Q: The target is a bacterial DSBA-like thioredoxin domain-containing protein: MTSATFAITWDYRCPFARNAHEHVLTGLAAGADWNVSFIPFSLGQAHVEEGQPSVWEKPEQDSGILALQAGVVIRDEYPDLFQAAHRALFAARHDEGRHLEDRAVIRETLTAVGLPADEVLARVDEGGLARVQAEHERYVASHSVWGVPTFIAGDQAVFVRLMDRAPLGAEAAPSIRAVERAVDLLTGWPELNEFKHTSIPR

The starting binder is a nanobody, numbered sequentially: EVQLVESGGGLVQAGGSLRLSCVASGIPFSKRALAWYRQPPGNERDWVATIGPTIILYADSVKGRFTVSRDNAKNTLYLQMNSLEPEDTATYYCWDANNFIWGQGTLVTVSS

Backbone model:
């Protein structure tokens, strides 16, 4: 088993971010020797068109930014529960079909994983947006990040779509192999630009 | 295999105390966030308390009366319940945050 240090970007609305993060969480739960940094990245902000307000200016118009703020607050202030909350927020959106802009959905999801949901949401209201903005803009500037999921190690960053899931209770070995292979290519072969299965549509 | 086994439930008079235990196996216990939930008769499960490597959290309804603790050498989670009220009557469940696994529960009945 290889030790690895890397970052990975997310937005809860992206099913491919859900897939990759499920693999990462599965490996961490099984004791993989990884030091992982979880980096918020707003798909809404990435898709702002000319003449439209940024997500930072009009966060109420973006369906994903509330959950992303909650994830960052939990990552920073409730780290013992971040992995559980992270999986639950992805599941609320992609397995349960719930609307993450609904504050009640966030409250219920966080309560179900043992978090004091009202206190978390109060912390979101006290600067969650600014935290997301700072990290989003930092990684756009430092690594040219434009999407999720993006794996980051050292100076290198690669956008990686994993099509398969690692649902709760899945065996860890496939997830560990998938993540370590992605990180190994990321760090060991920076000249590799594209690797795309031709049978899977863009 | 991950298993969580609760014990220590029973009948107690209002104002009394009770200590619940949850023995865990198959997890790296000292590194996990673990929680107590309770399910009152005819109601949904409610969160009670959470303990992790760096945090301890309580629901407002139990703050000051309940204390969660752990013994890493015995892989055992505890819930000390003091000043019990009839509204604390419920089946109490131990829960592992990383595997989303529940124990079978232990019934606590608080008589008035």
């Amino acid at each position: 088993m290889t030790s690895a240090t890397f970052a990975i970007t997310w937005d809860y609305r992206c099913p491919f971010a859900r897939n990759a993060h499920e693999h990462v969480l599965t490996g961490l739960a099984a004791g993989a020797d990884w030091n992982v940094s979880f980096i918020p990245f707003s798909l809404g902000q990435a898709h702002v068109e000319e003449g439209q307000p940024s997500v930072w200016e009009k966060p109420e118009q973006d369906s994903g930014i509330l959950a992303l703020q909650a994830g960052v607050v939990i990552r920073d202030e409730y780290p013992d529960l971040f992995q559980a909350a992270h999986r639950a927020l992805f599941a609320a959106r992609h397995d349960e079909g719930r609307h993450l802009e609904d504050r009640a959905v966030i409250r219920e999801t966080l309560t179900a994983v043992g978090l004091p949901a009202d206190e978390v949401l109060a912390r979101v209201d006290e600067g969650g947006l600014a935290r997301v903005q700072a990290e989003h803009e930092r990684y756009v500037a430092s690594h040219s990040v434009w999407g999720v999921p993006t794996f980051i190690a050292g100076d290198q960053a690669v956008f990686v779509r994993l099509m398969d899931r690692a649902p709760l209770g899945a065996e860890a070995a496939p997830s560990i192999r998938a993540v370590e292979r992605a990180v190994d290519l990321l760090t060991g072969w920076p000249e590799l630009n594209e690797f795309k299965h031709t049978s899977i549509p863009r | 295999e991950v298993q969580l086994v609760e014990s220590g439930g029973g009948l107690v008079q209002a104002g009394g105390s009770l200590r619940l235990s949850c023995v865990a196996s198959g997890i790296p216990f000292s590194k996990r966030a673990l929680a107590w939930y309770r399910q009152p008769p005819g109601n949904e499960r409610d969160w009670v308390a959470t303990i992790g490597p760096t945090i301890i959290l309580y629901a407002d309804s139990v703050k000051g009366r309940f204390t969660v603790s752990r013994d890493n050498a015995k892989n055992t989670l505890y819930l000390q319940m003091n000043s019990l009220e009839p509204e604390d009557t419920a089946t109490y469940y131990c829960w592992d945050a990383n595997n989303f696994i529940w124990g079978q529960g232990t019934l606590v009945t608080v008589s008035s």

How does it sit?

A: All structures and binding outcomes here are computed, not measured. The binder's CDR2 lies against target Asp80 and Leu81, while CDR3 covers target Ala84, Val113 and Leu168. Framework residues Tyr37 and Trp47 meet the target stretch from Thr111 to Pro116.

Q: Binder Ala97, in CDR3, grazes target Leu81 and Ala84. Is Ala97Asp worth pursuing for binding?

A: No, it is predicted to bind far worse, with no reliable placement. A carboxylate is probably costly to bury beside these nonpolar residues.

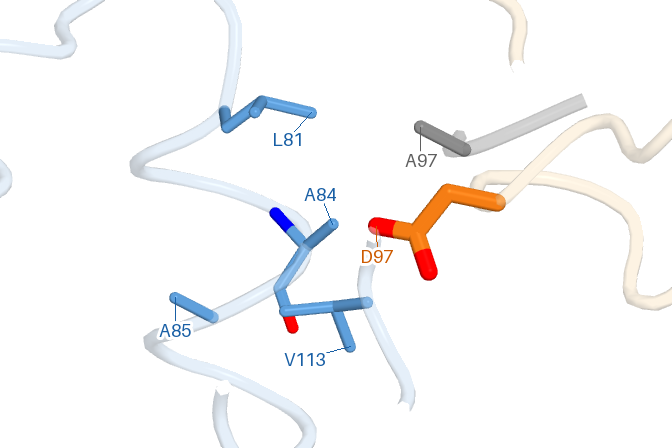
Ala97Asp overlaid on the earlier pose near target Leu81, Ala84 and Val113, with the old side chain gray, the new orange and the target blue. These views use one predicted model apiece and draw its polar contacts as dashes; the description keeps to bonds found in a majority of the models.

Q: Binder Pro53, in CDR2, rests against target Asp80. Does Pro53Phe strengthen the hold?

A: No, predicted binding weakens, and the pose becomes uncertain. Proline's rigidity may shape this turn in a way phenylalanine cannot.

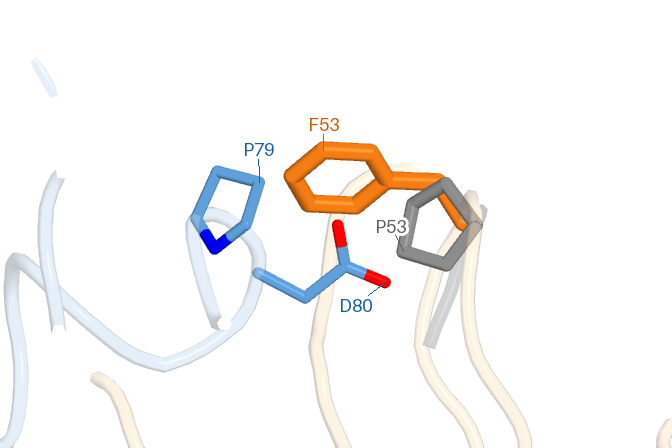
Pro53Phe beside target Pro79 and Asp80.

Q: Neighboring Gly52 only brushes target Asp80. Is Gly52His expected to increase affinity?

A: No, a large decrease is expected, without a dependable pose. The loop may lie too close to the target to admit a ring.

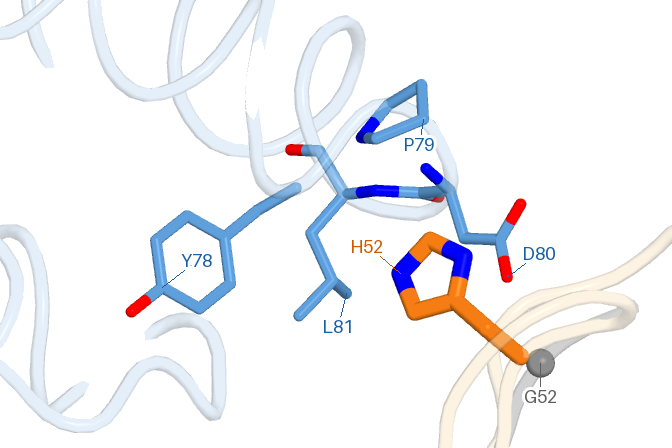
Gly52His overlaid on the earlier pose near target Asp80 and Leu81.

Q: Binder Leu57, in CDR2, leans on target Tyr78 and Pro116. What would you expect from Leu57Phe with Ala97Met, at the position grazing target Leu81 and Ala84?

A: Expect much weaker binding, likely. No convincing complex emerges. Both replacements add bulk, and either could cause crowding.

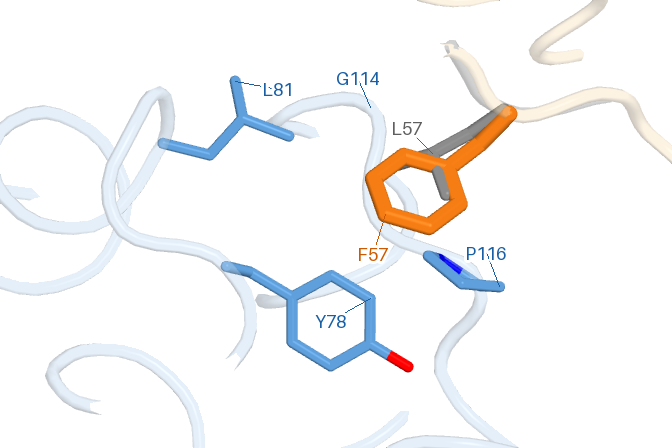
Leu57Phe overlaid on the earlier pose near target Tyr78 and Pro116.

Q: Binder Arg32, in CDR1, hydrogen-bonds to the backbone of target Ala29. Is Arg32Ser worth pursuing?

A: Yes, predicted binding is far better, making this the running best. Serine has no lasting target contact, but binder Tyr37 now lies against target Ala112. Shedding a long, flexible side chain may let the binder settle better, though the contacts explain little of so large a gain.

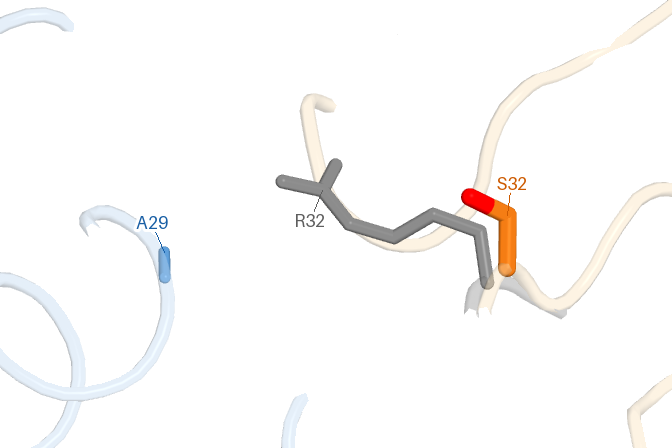
Arg32Ser near target Ala29.

Q: Binder Ile56, in CDR2, has no persistent target contact. Does adding Ile56Thr strengthen the hold?

A: Yes, modelled binding strengthens, and the running best now carries Ser32 and Thr56. Threonine also stays clear of the target, so contacts don't explain the improvement.

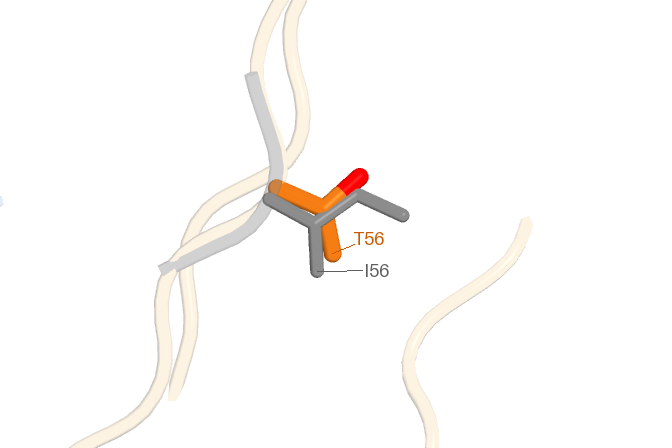
Ile56Thr, with no target residue close enough to draw.

Q: Binder Ile55 nestles against target Asp80 and Leu81, and its backbone hydrogen-bonds to that aspartate. Is Ile55Tyr expected to increase affinity?

A: No, a steep decrease is expected, and the placement is unreliable. A broad, rigid ring may not fit here.

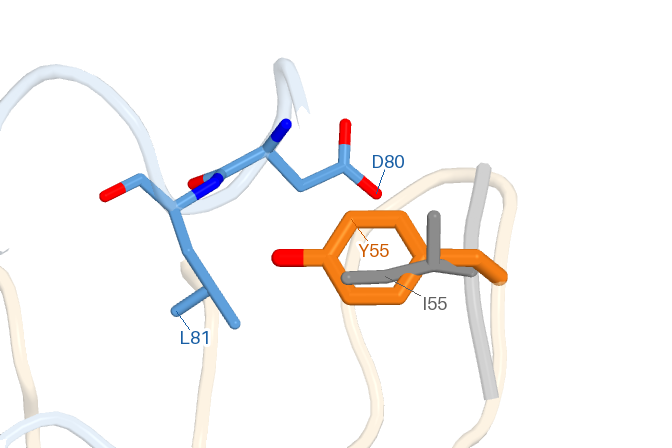
Ile55Tyr overlaid on the earlier pose near target Asp80 and Leu81.

Q: Binder Ala97 still grazes target Leu81 and Ala84. What would you expect from Ala97Pro?

A: Expect weaker binding, likely. Proline meets target Ala84 and Val113, but binder Phe100 loses the former and Trp95 the latter. Binder Tyr37 also drops a hydrogen bond to target Val113, though Trp95 gains one to target Ala112. Proline seems to displace useful neighbors.

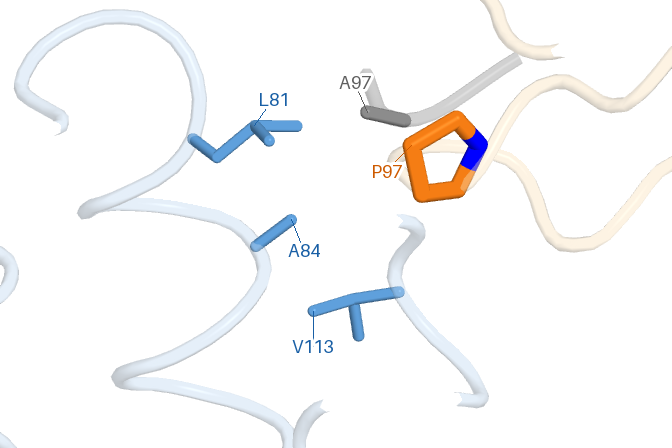
Ala97Pro among target Leu81, Ala84 and Val113.

Q: Binder Thr54 hydrogen-bonds to target Asp80 through both backbone and side chain, and Ile55 touches target Asp80 and Leu81. Is Thr54Lys with Ile55Asp worth pursuing?

A: No, the pair is predicted to bind worse. Lys54 keeps only the backbone bond and forms no salt bridge. Asp55 adds a bond to the backbone of target Asp80, but brings like charges together and loses target Leu81. Either replacement could be responsible.

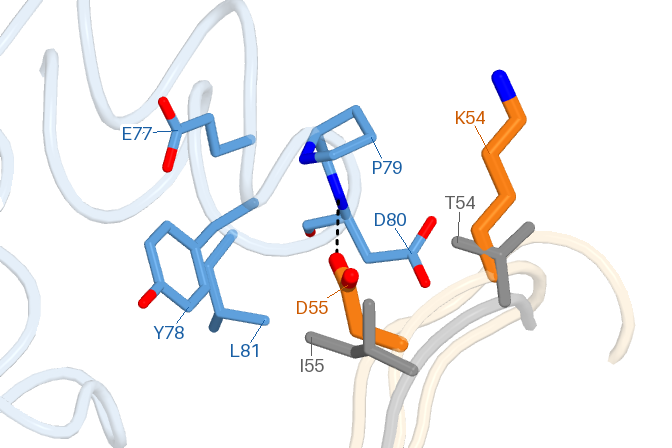
Thr54Lys and Ile55Asp near target Asp80 and Leu81.

Q: Does Gly52Lys, where the binder brushes target Asp80, strengthen the hold?

A: No, predicted binding gets much weaker, with no trustworthy pose. Lysine could complement the acid's charge, but probably lacks room, like histidine.

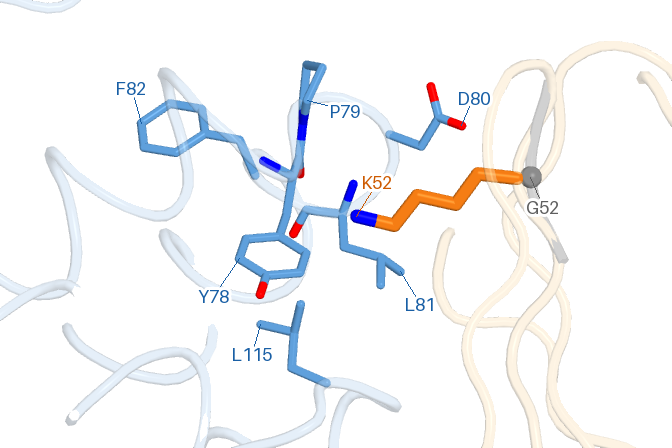
Gly52Lys overlaid on the earlier pose near target Asp80, Leu81 and Phe82.

Q: Binder Thr50, in CDR2, touches target Leu81 and hydrogen-bonds to the backbone of target Gly114. Is Thr50Ile expected to increase affinity?

A: No, a large decrease is expected. Isoleucine touches both residues but has no hydroxyl for that bond. Binder Tyr37 loses bonds to target Thr111 and Val113, and binder Ala33 leaves target Leu81, while binder Asn98 reaches target Ala29 and Gln83. The hydroxyl probably helps keep the binder aligned.

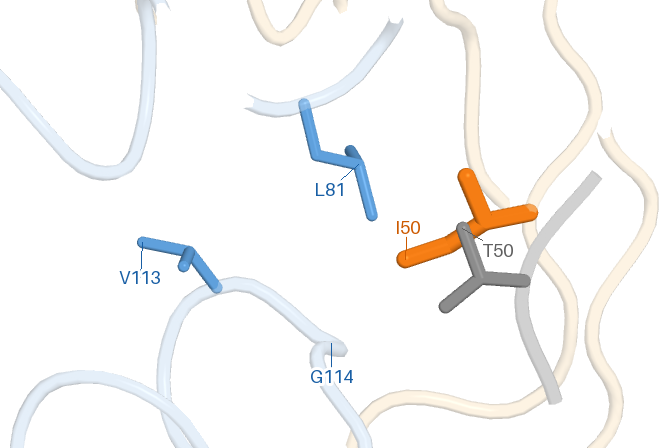
Thr50Ile beside target Leu81, Val113 and Gly114.

Q: Binder Ile55 sits against target Asp80 and Leu81, while Asn99, in CDR3, skims target Leu168. What would you expect from Ile55Met with Asn99Phe?

A: Expect much stronger binding, probably. Both join Ser32 and Thr56 in the running best. Met55 keeps its hold on target Asp80 and trades target Leu81 for Tyr78, while Phe99 still only skims target Leu168. Flexible methionine may fit where tyrosine does not, but neither replacement can be credited alone.

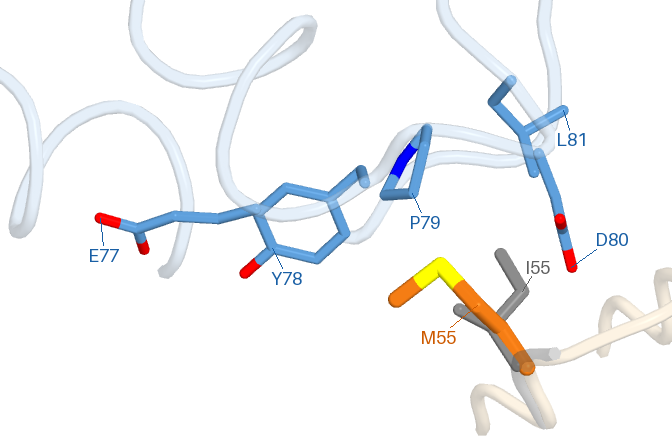
Ile55Met near target Tyr78, Asp80 and Leu81.

Q: Binder Ala33, in CDR1, abuts target Leu81. Is Ala33Met worth pursuing?

A: No, computed binding is far worse, and the pose is doubtful. A methyl group may already fill the available space.

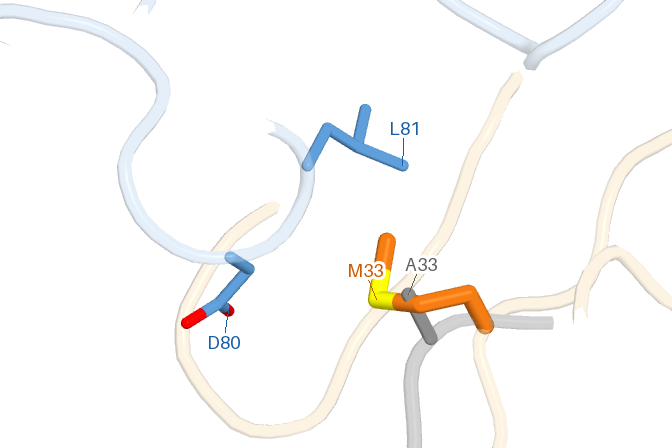
Ala33Met near target Asp80 and Leu81.

Q: Binder Gly52 still just reaches target Asp80. Does Gly52Glu strengthen the hold?

A: No, modelled binding weakens sharply, with no credible placement. Charge repulsion may contribute, but lysine also fares badly, so size is the likelier common cause.

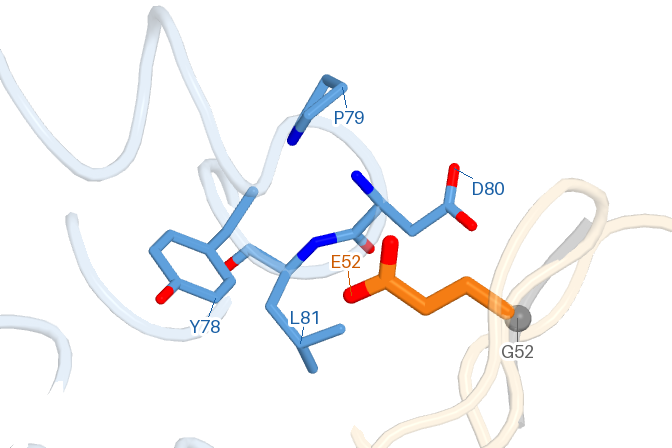
Gly52Glu overlaid on the earlier pose near target Asp80 and Leu81.

Q: With Met55 and Phe99 present, is Gly52His, at that same light contact with target Asp80, expected to increase affinity?

A: No, a large decrease is again expected, and the pose is uncertain. The accumulated replacements apparently open no room there.

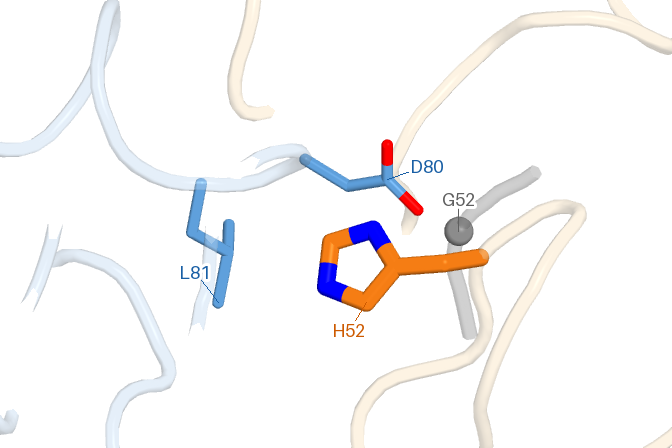
Gly52His beside target Asp80 and Leu81.

Q: Binder Leu57 now rests on target Tyr78, and Asn98, in CDR3, grazes target Leu168. What would you expect from Leu57Phe with Asn98Asp?

A: Expect much weaker binding, likely. Phe57 touches target Tyr78 and Pro116, Asp98 still grazes target Leu168, and binder Met55 gains target Pro79. These contacts don't explain the loss. Both variants containing Phe57 fare badly, but neither isolates it.

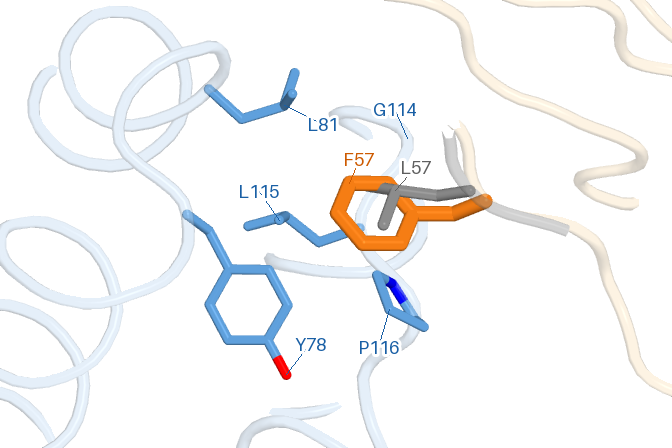
Leu57Phe near target Tyr78, Leu115 and Pro116.

Q: Which design is best overall?

A: The one carrying Arg32Ser, Ile55Met, Ile56Thr and Asn99Phe, which has a confidently modelled interface and is predicted to bind far better than the start: EVQLVESGGGLVQAGGSLRLSCVASGIPFSKSALAWYRQPPGNERDWVATIGPTMTLYADSVKGRFTVSRDNAKNTLYLQMNSLEPEDTATYYCWDANFFIWGQGTLVTVSS

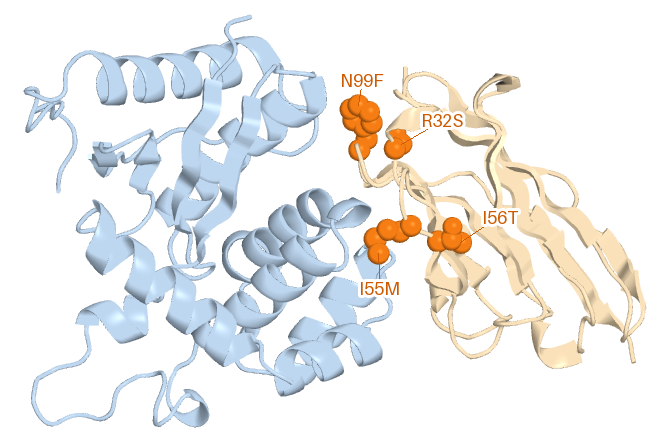
The final complex, with the target pale blue, the binder pale orange and the changed side chains as orange spheres.

Q: What does this target want from a binder?

A: The predictions favor a close fit around target Asp80 and Leu81, with small Ala33 and Gly52, rigid Pro53, and hydrogen bonds from Thr54 and the backbone at 55. The target backbone from Thr111 to Gly114 takes hydrogen bonds from binder Tyr37, Trp47 and Thr50, where a small hydroxyl is preferred. Binder Trp95 and Phe100 cover the nonpolar patch at target Ala84, Val113 and Leu168, Leu57 covers target Tyr78, and Lys63 pairs with target Glu119.

They also favor small polar residues at binder positions 32 and 56, and Met55 together with Phe99. They disfavor larger side chains at 33 and 52, phenylalanine at 53, isoleucine at 50, tyrosine at 55, and aspartate or proline at 97.